User: The target is an archaeal indolepyruvate oxidoreductase, and the site is a patch of helices and neighbouring loops. The binder is a nanobody, with each chain numbered sequentially rather than by an antibody scheme.

Target sequence: MRHNSHENMEEYLNSRGGEGMKKVNILIAGVGGQGVMTIGMLLKYAAVKAGIMVGGTETRGASQREGSVNSHVRFGVLEPGEEYDERRGIHASLIPSGTADLLIGLEPMETLRNAKYVSSSGIVIMNTYEVWPVSVRAGEAEYPPIEKFVEAMKAFTPHVYTVNVNRMADEKYGGYTMAGTIMLGISFATGRIPLEIRHIEETIMERLENPEKNIDAFHFGYEEGKKMLGRGG

Starting nanobody: QVQLQESGGGLVQAGGSLRLSCAASERTVSNYAMGWYRQAPGKEREFVATILPGGRIRYADSVKGRFTISRDNAKNTVYLQMNSLKPEDTAVYYCAAIRILPVNVDTYWGQGTQVTVSS

A model of the two together, with the target as the first chain:
């Protein structure tokens, strides 16, 4: 059964070069309450179901910005016929600078703060919903226009996409509860996550409240992501 | 407030070379992502090259192998060596300095220098 490959994943990994077990690095960035840890958990549990090596950790940037939360998820993808070698497994939980294949950004400022992790071929999906820091809420600073964040991100990679998953969730489901799951669906459409959709569906059914609604939100995000990225269409 | 001044543009024959310079007004250039962008008539400004504070460099595919970005911290200056120039490289070239702050992003632009490549 093909379980550690996604459409176009083998082509992508070959384009990066290298031999032996390939690592795929996914970074989720945002503010507490936006679903950062939930997305990270779902990816890790889906990898376990798929028999794909996975590691990772969460970090917080409280000293620089209150509420900052990041989830580092690292997959080990074996080549056909390759045997697992524990000495070459995933032993570092944090993504090395410049090596993230995908940055899932749930908040624009937090997305840019994590730009150093993104590889030059990495994809950035930036949610345009703003969670204002205390200084902005107090009138001591202004939140920069989204265009400034996009322009700055493009110094790191040309593959920068924007979406407002909070508005999508509110318009379709009445509130922001499904925003994280919509974003997960968009993220799968990038082709950068080495998991099959059936494993993430199973994980949603087992782990999330209102699993049928969450599966609908995931697929809604996946279809919107394909449109945004020009895939499948 | 960082001020950037580009120099070194001009008219050159296809296949020729030019070296652009970007002088910064302050000794903050080593703490910024420094980049070159260009804008041809009727087109949007496009990325050319960047050098990040840690020294990591990225080029646009259209210039890779022909252009080289470098930095001289002692002179507070960033350079763009442009070799094997093509008429398609004709544009106004802008230097940019990008500083990522905890709650903001500052981008500073120079006034630009014209590069014209004749066929």
């Amino acid at each position: 059964m093909r379980h550690n490959s996604h459409e176009n994943m083998e082509e992508y990994l070959n384009s990066r070069g290298g031999e032996g077990m390939k690592k795929v690095n996914i970074l989720i960035a945002g503010v507490g309450g936006q679903g950062v840890m939930t997305i990270g958990m779902l990816l890790k549990y889906a990898a376990v179901k798929a028999g794909i090596m996975v590691g990772g950790t969460e970090t917080r940037g409280a000293s620089q910005r209150e509420g900052s939360v990041n989830s580092h998820v690292r997959f080990g993808v074996l080549e056909p016929g390759e045997e697992y070698d524990e000495r070459r497994g995933i032993h570092a939980s944090l993504i090395p600078s410049g090596t993230a294949d995908l940055l899932i950004g749930l908040e624009p400022m937090e997305t840019l703060r994590n730009a150093k992790y993104v590889s030059s071929s990495g994809i950035v999906i930036m949610n345009t919903y703003e969670v204002w820091p205390v200084s902005v809420r107090a009138g001591e600073a202004e939140y920069p226009p989204i265009e400034k964040f996009v322009e700055a991100m493009k110094a790191f990679t040309p593959h920068v996409y924007t979406v407002n998953v909070n508005r999508m969730a509110d318009e379709k489901y009445g509130g922001y509860t499904m925003a994280g799951t919509i974003m997960l669906g968009i993220s799968f459409a990038t082709g950068r996550i080495p998991l099959e959709i059936r494993h993430i569906e199973e994980t949603i059914m087992e782990r999330l409240e209102n699993p049928e609604k969450n599966i609908d939100a995931f697929h809604f995000g996946y279809e919107e992501g394909k449109k945004m990225l020009g895939r499948g269409g | 407030q960082v001020q950037l001044q580009e120099s070194g543009g001009g008219l050159v024959q296809a296949g020729g070379s030019l070296r652009l310079s970007c002088a910064a007004s302050e000794r903050t250039v080593s703490n910024y992502a420094m980049g070159w962008y260009r804008q041809a008539p009727g087109k949007e400004r496009e990325f050319v090259a960047t050098i990040l504070p840690g020294g990591r460099i990225r080029y646009a595919d259209s210039v890779k192998g022909r252009f080289t970005i470098s930095r001289d911290n002692a002179k507070n200056t960033v350079y763009l060596q442009m070799n094997s120039l093509k008429p398609e490289d004709t544009a106004v070239y802008y230097c940019a300095a990008i500083r990522i702050l905890p709650v903001n992003v500052d981008t500073y632009w120079g006034q630009g220098t014209q590069v014209t490549v004749s066929s």

How do the two meet?

Model: All structures and binding effects here are predicted by computation, not measured in a laboratory. In the nanobody's CDR2, Leu52 and Arg58 rest against target Phe156, while Arg56 and Arg58 hydrogen-bond to the target's backbone. In CDR3, Ile98, Ile100, Val103 and Val105 cover a largely nonpolar surface that includes target Met109, Leu112, Phe149 and Ala152.

User: What happens with methionine in place of Arg56 and aspartate in place of Val105 in the nanobody?

Model: Predicted binding is far weaker. Arg56 normally hydrogen-bonds to the backbone of target Val118, and Val105 sits against target Leu112, Lys148 and Phe149. The variant has no reliable modelled placement. Losing the hydrogen bond or burying a charge could each be costly, but their effects cannot be separated.

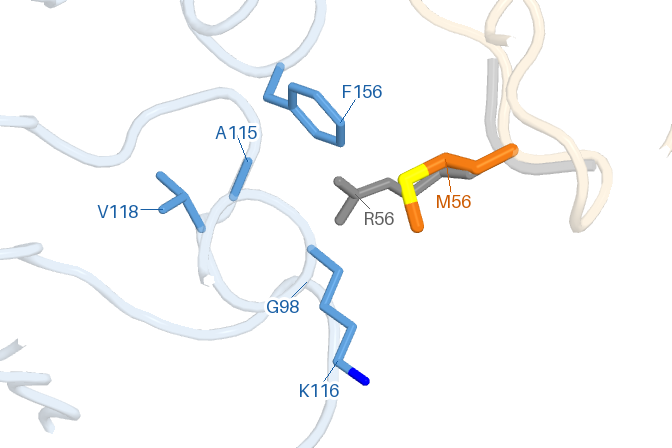
Methionine in place of Arg56, laid onto the earlier pose near target Val118 and Phe156, with the old side chain gray, the new one orange and target residues blue. The close-ups each come from a single predicted structure, whose polar contacts are dashed; a bond that most other predictions lack is treated as absent in the text.

User: What about valine in place of Ala33, in CDR1?

Model: The swap is predicted to be tolerated, with binding about unchanged. Ala33 has no consistent target contact, whereas valine reaches target Phe156, and binder Thr50 gains a hydrogen bond to the backbone of target Ala155. These additions bring no clear benefit, so the start remains the best design so far.

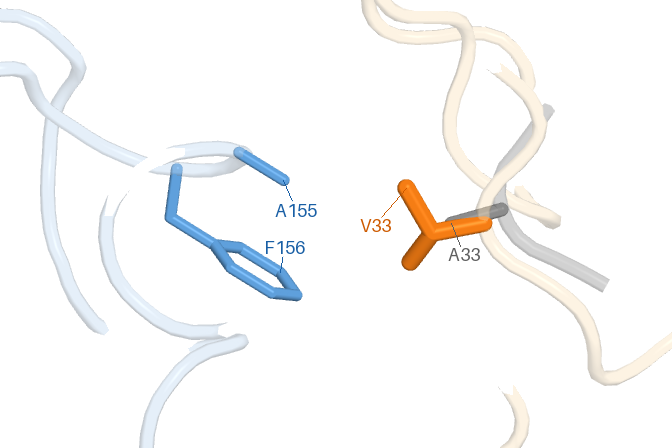
Valine in place of Ala33, beside target Ala155 and Phe156.

User: And glutamine in place of Arg56, with methionine in place of Ile100?

Model: This is a much poorer predicted binder. The swaps disturb Arg56's bond to target Val118 and Ile100's fit against target Leu112 and Phe156, and the new contacts are too uncertain to describe. Glutamine may lack the reach, or flexible methionine may fit less snugly than branched isoleucine.

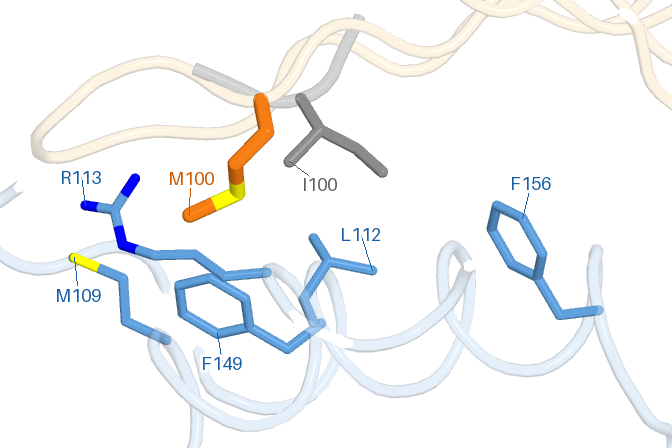
Methionine in place of Ile100, near target Leu112, Arg113 and Phe156.

User: How does CDR3 respond to aspartate in place of Pro102 and valine in place of Asn104?

Model: Predicted affinity decreases sharply. In the start, Pro102's backbone hydrogen-bonds to target Arg113, and Asn104 only grazes target Met109 and Pro144. No dependable bound arrangement emerges for the variant. Removing proline's rigid ring and adding a branched residue might reshape the loop, though either swap could be responsible.

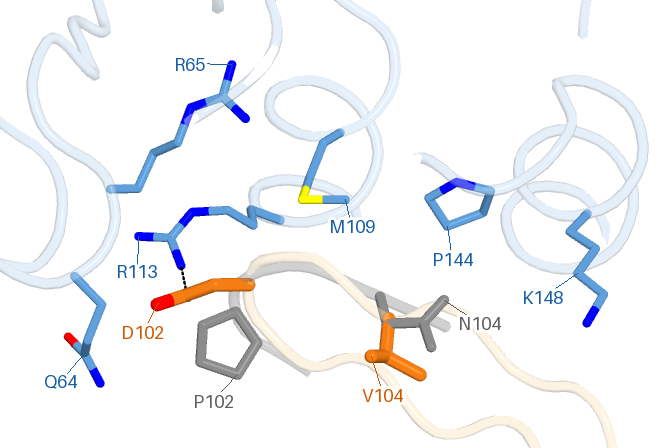
Aspartate in place of Pro102 and valine in place of Asn104, near target Met109, Arg113 and Pro144.

User: What of methionine in place of Ile98 and glutamine in place of Leu101?

Model: The pair is predicted to be severely damaging. Within CDR3, Ile98 lies against target Ala152, while Leu101 just brushes target Arg113. Where the variant would sit is unclear. Isoleucine's shape may suit the small alanine, or leucine may support the loop itself.

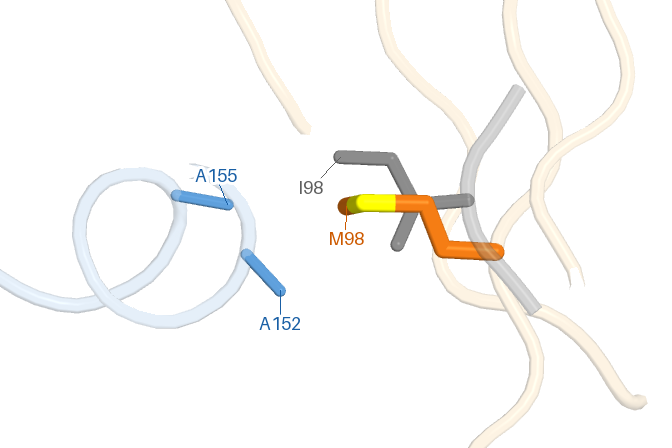
Methionine in place of Ile98, beside target Ala152 and Ala155.

User: Suppose the only swap is asparagine in place of Val103.

Model: That variant is predicted to bind far more weakly than the start. Val103 touches target Met109 and Pro133, both nonpolar, and with asparagine the nanobody cannot be placed with confidence. A polar amide probably suits this patch less well than valine's methyl groups.

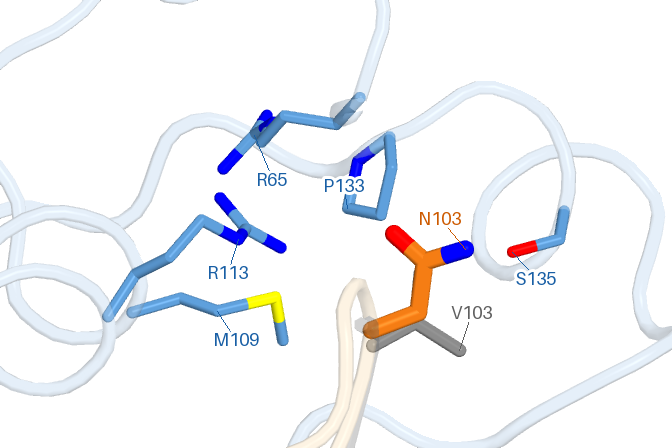
Asparagine in place of Val103, near target Met109, Pro133 and Ser135.

User: What if valine in place of Ala33 comes with isoleucine in place of Thr107?

Model: Predicted binding is stronger, and this becomes the best design so far. Val33 again meets target Phe156, and binder Thr50 again bonds to the backbone of target Ala155. In CDR3, Thr107 hardly reaches target Glu151, but isoleucine lies against both Glu151 and Lys148, plausibly using the carbon stretches of those charged side chains. Since Val33 alone makes little difference, Ile107 seems to supply the gain, though it may need Val33 present.

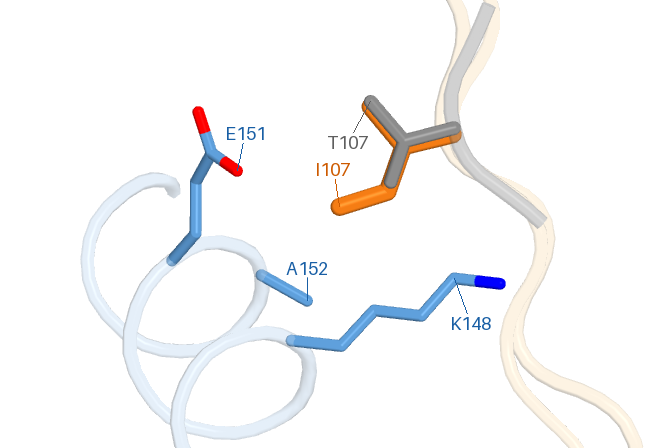
Isoleucine in place of Thr107, beside target Lys148, Glu151 and Ala152.

User: With those two carried forward, what about asparagine in place of Val103 and glycine in place of Asn104?

Model: Together they are predicted to be advantageous, so both enter the best design so far. Position 103 trades its packing against target Pro133 for glancing contact with Met109 and Ser135. Gly104, like the asparagine it replaces, only skims target Met109 and Pro144, while binder Arg58 picks up a hydrogen bond to the backbone of target Ala155.

The contacts at the swapped positions do not explain the gain. Because Asn103 alone does badly in the starting design, glycine is the likelier contributor, perhaps by letting the loop turn with less strain.

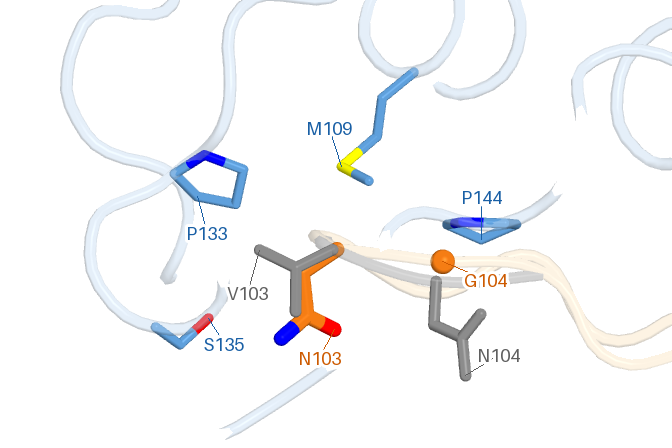
Asparagine in place of Val103 and glycine in place of Asn104, near target Met109, Pro133, Ser135 and Pro144.

User: How does methionine in place of Val33 fare?

Model: Predicted affinity decreases greatly, so valine stays. Val33 fits against target Phe156, but the methionine variant yields no trustworthy pose. With alanine and valine both accommodated here, the longer side chain may simply lack room.

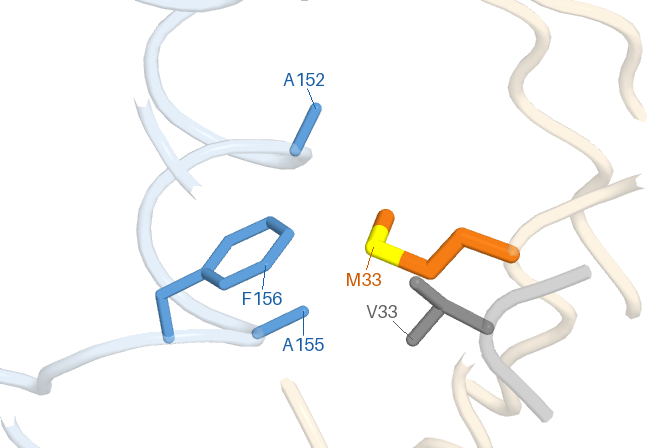
Methionine in place of Val33, near target Ala152, Ala155 and Phe156.

User: In CDR2, what about tyrosine in place of Arg56 and asparagine in place of Arg58?

Model: Predicted binding is much weaker. In the best design so far, Arg56 bonds to the target backbone at Val118 and Phe156. Arg58 does so at Lys154 and Ala155 while lying along Ser120, Phe156 and Thr157. The variant's own contacts are unresolved. Arginine is long and can donate several hydrogen bonds to backbone carbonyls, a combination that probably neither replacement reproduces.

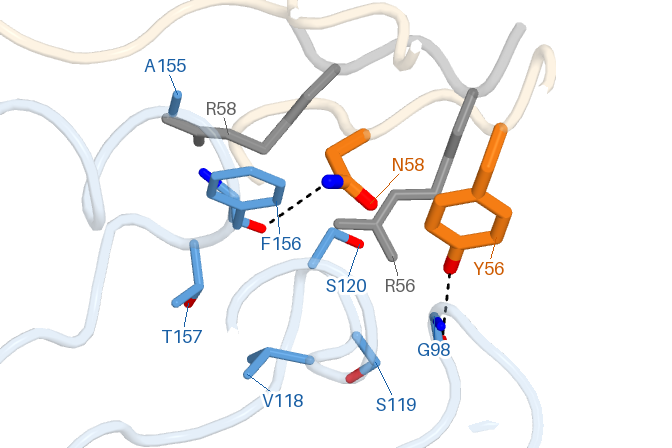
Tyrosine in place of Arg56 and asparagine in place of Arg58, near target Val118, Ser120, Ala155 and Phe156.

User: And valine in place of Asn103, keeping Gly104?

Model: This variant is predicted to bind more tightly and becomes the best design so far. Where asparagine only brushes target Met109 and Ser135, valine settles against Met109 and Pro133, again suggesting a preference for a nonpolar side chain. The design now differs from the earlier Val33 and Ile107 variant only by Gly104, so glycine is predicted to help, and its benefit apparently masks asparagine's cost when the two come together.

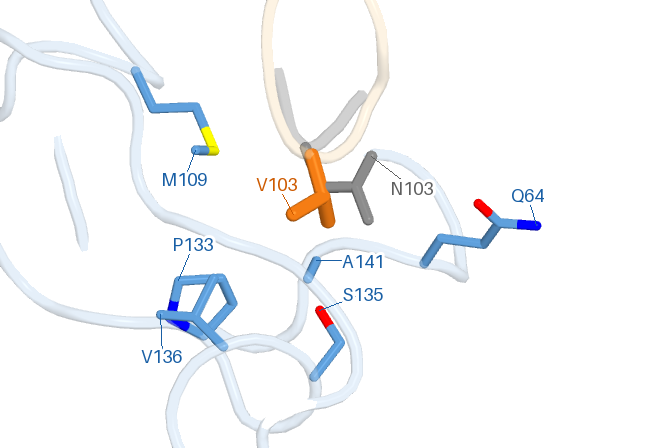
Valine in place of Asn103, near target Met109, Pro133 and Ser135.

User: What does leucine in place of Arg56 do by itself?

Model: It gives a poorer predicted binder and is not kept. Leucine touches target Ser97, but its side chain cannot hydrogen-bond to Val118. Binder Arg58 shifts to bond with the target backbone at Val118 and Phe156, giving up its Lys154 bond and Thr157 contact. In the framework, Tyr37 gains contact with target Ala155, but Arg45 loses its salt bridge to target Glu151. Arg56 may therefore help hold the wider interface in position.

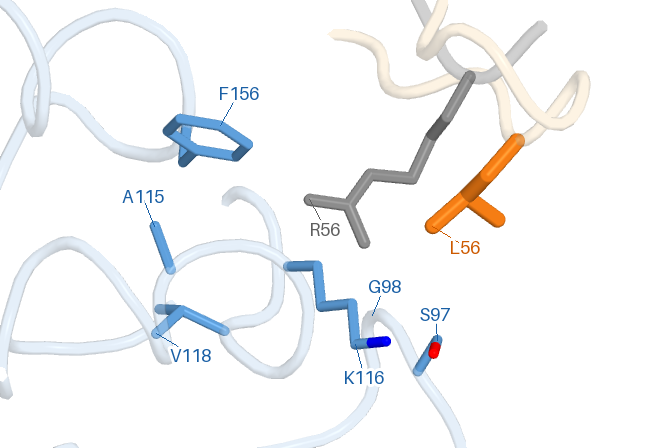
Leucine in place of Arg56, near target Ser97, Val118 and Phe156.

User: And asparagine in place of Arg58 by itself?

Model: That swap is predicted to be highly damaging. Asparagine still touches target Ser120 and Phe156 and bonds to the backbone of Ala155, but it loses the Lys154 bond and the contacts with Thr157 and Pro158. Binder Val105 also parts from target Pro144. New contacts from binder Phe47 to target Ala155 and from binder Pro102 to target Arg113 do not compensate. Asparagine seems too short to span this loop, so arginine stays.

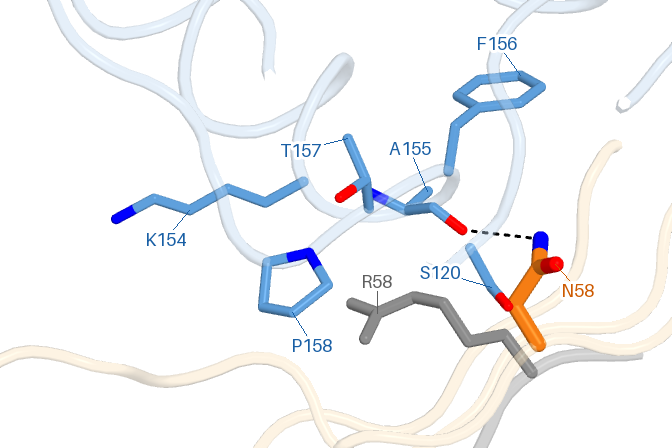
Asparagine in place of Arg58, near target Ser120 and Lys154 through Pro158.

User: What about tryptophan in place of both Leu101 and Val105?

Model: Predicted binding is far weaker. Trp101 makes a backbone hydrogen bond to target Arg113, which leucine scarcely touches. Trp105 keeps valine's target neighbours, Leu112, Pro144, Lys148 and Phe149, but loses its backbone hydrogen bond to Lys148. Binder Tyr37 and Phe47 gain contacts with target Glu151 and Lys154, respectively, yet Ile98 leaves target Ala152, and Val103 leaves target Met109 and Pro133. The bulky rings may lever CDR3 out of position, although neither can be blamed individually.

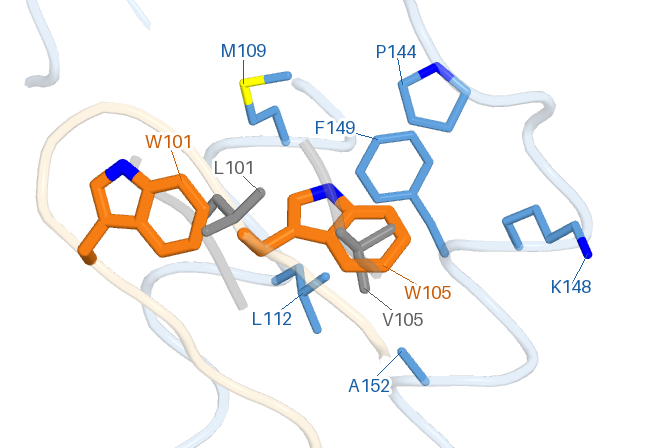
Tryptophan in place of both Leu101 and Val105, with target Leu112, Pro144, Lys148 and Phe149.

User: Which design is best overall?

Model: It is the variant with valine in place of Ala33, glycine in place of Asn104 and isoleucine in place of Thr107, retaining the original Val103. It is predicted to bind far more tightly than the start, and its interface is modelled with confidence.

Final nanobody: QVQLQESGGGLVQAGGSLRLSCAASERTVSNYVMGWYRQAPGKEREFVATILPGGRIRYADSVKGRFTISRDNAKNTVYLQMNSLKPEDTAVYYCAAIRILPVGVDIYWGQGTQVTVSS

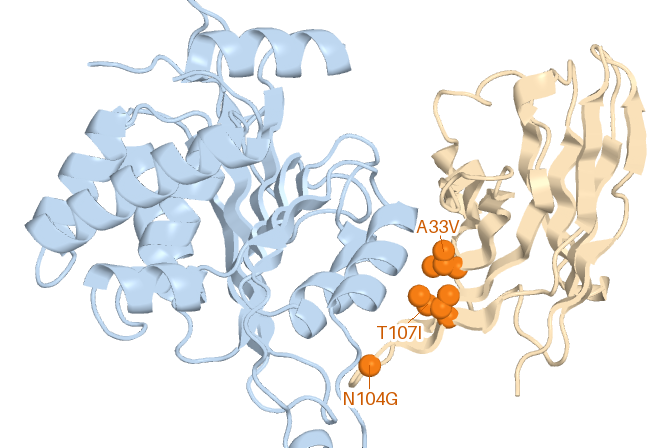
The whole final complex, with the target pale blue, the binder pale orange and the side chains that differ from the start as orange spheres.

User: So what does this target want from a binder?

Model: The predictions favor long hydrogen-bond donors in CDR2 and closely fitting nonpolar side chains in CDR3. Binder Arg56 and Arg58 reach the target's backbone at Val118, Lys154 and Ala155, and single swaps support keeping both. Binder Val33, Leu52 and Ile100 gather around target Phe156. Val103 covers target Met109 and Pro133, while Ile98, Val105 and Ile107 line the target helix from Lys148 to Ala152. Glycine is favored at binder position 104, probably for loop shape.

The predictions argue against shortening either arginine, putting methionine at 33 or putting a polar amide at 103. Charge or bulk at 105 and replacements at 98, 100, 101 and 102 also look risky, though that evidence comes only from paired swaps.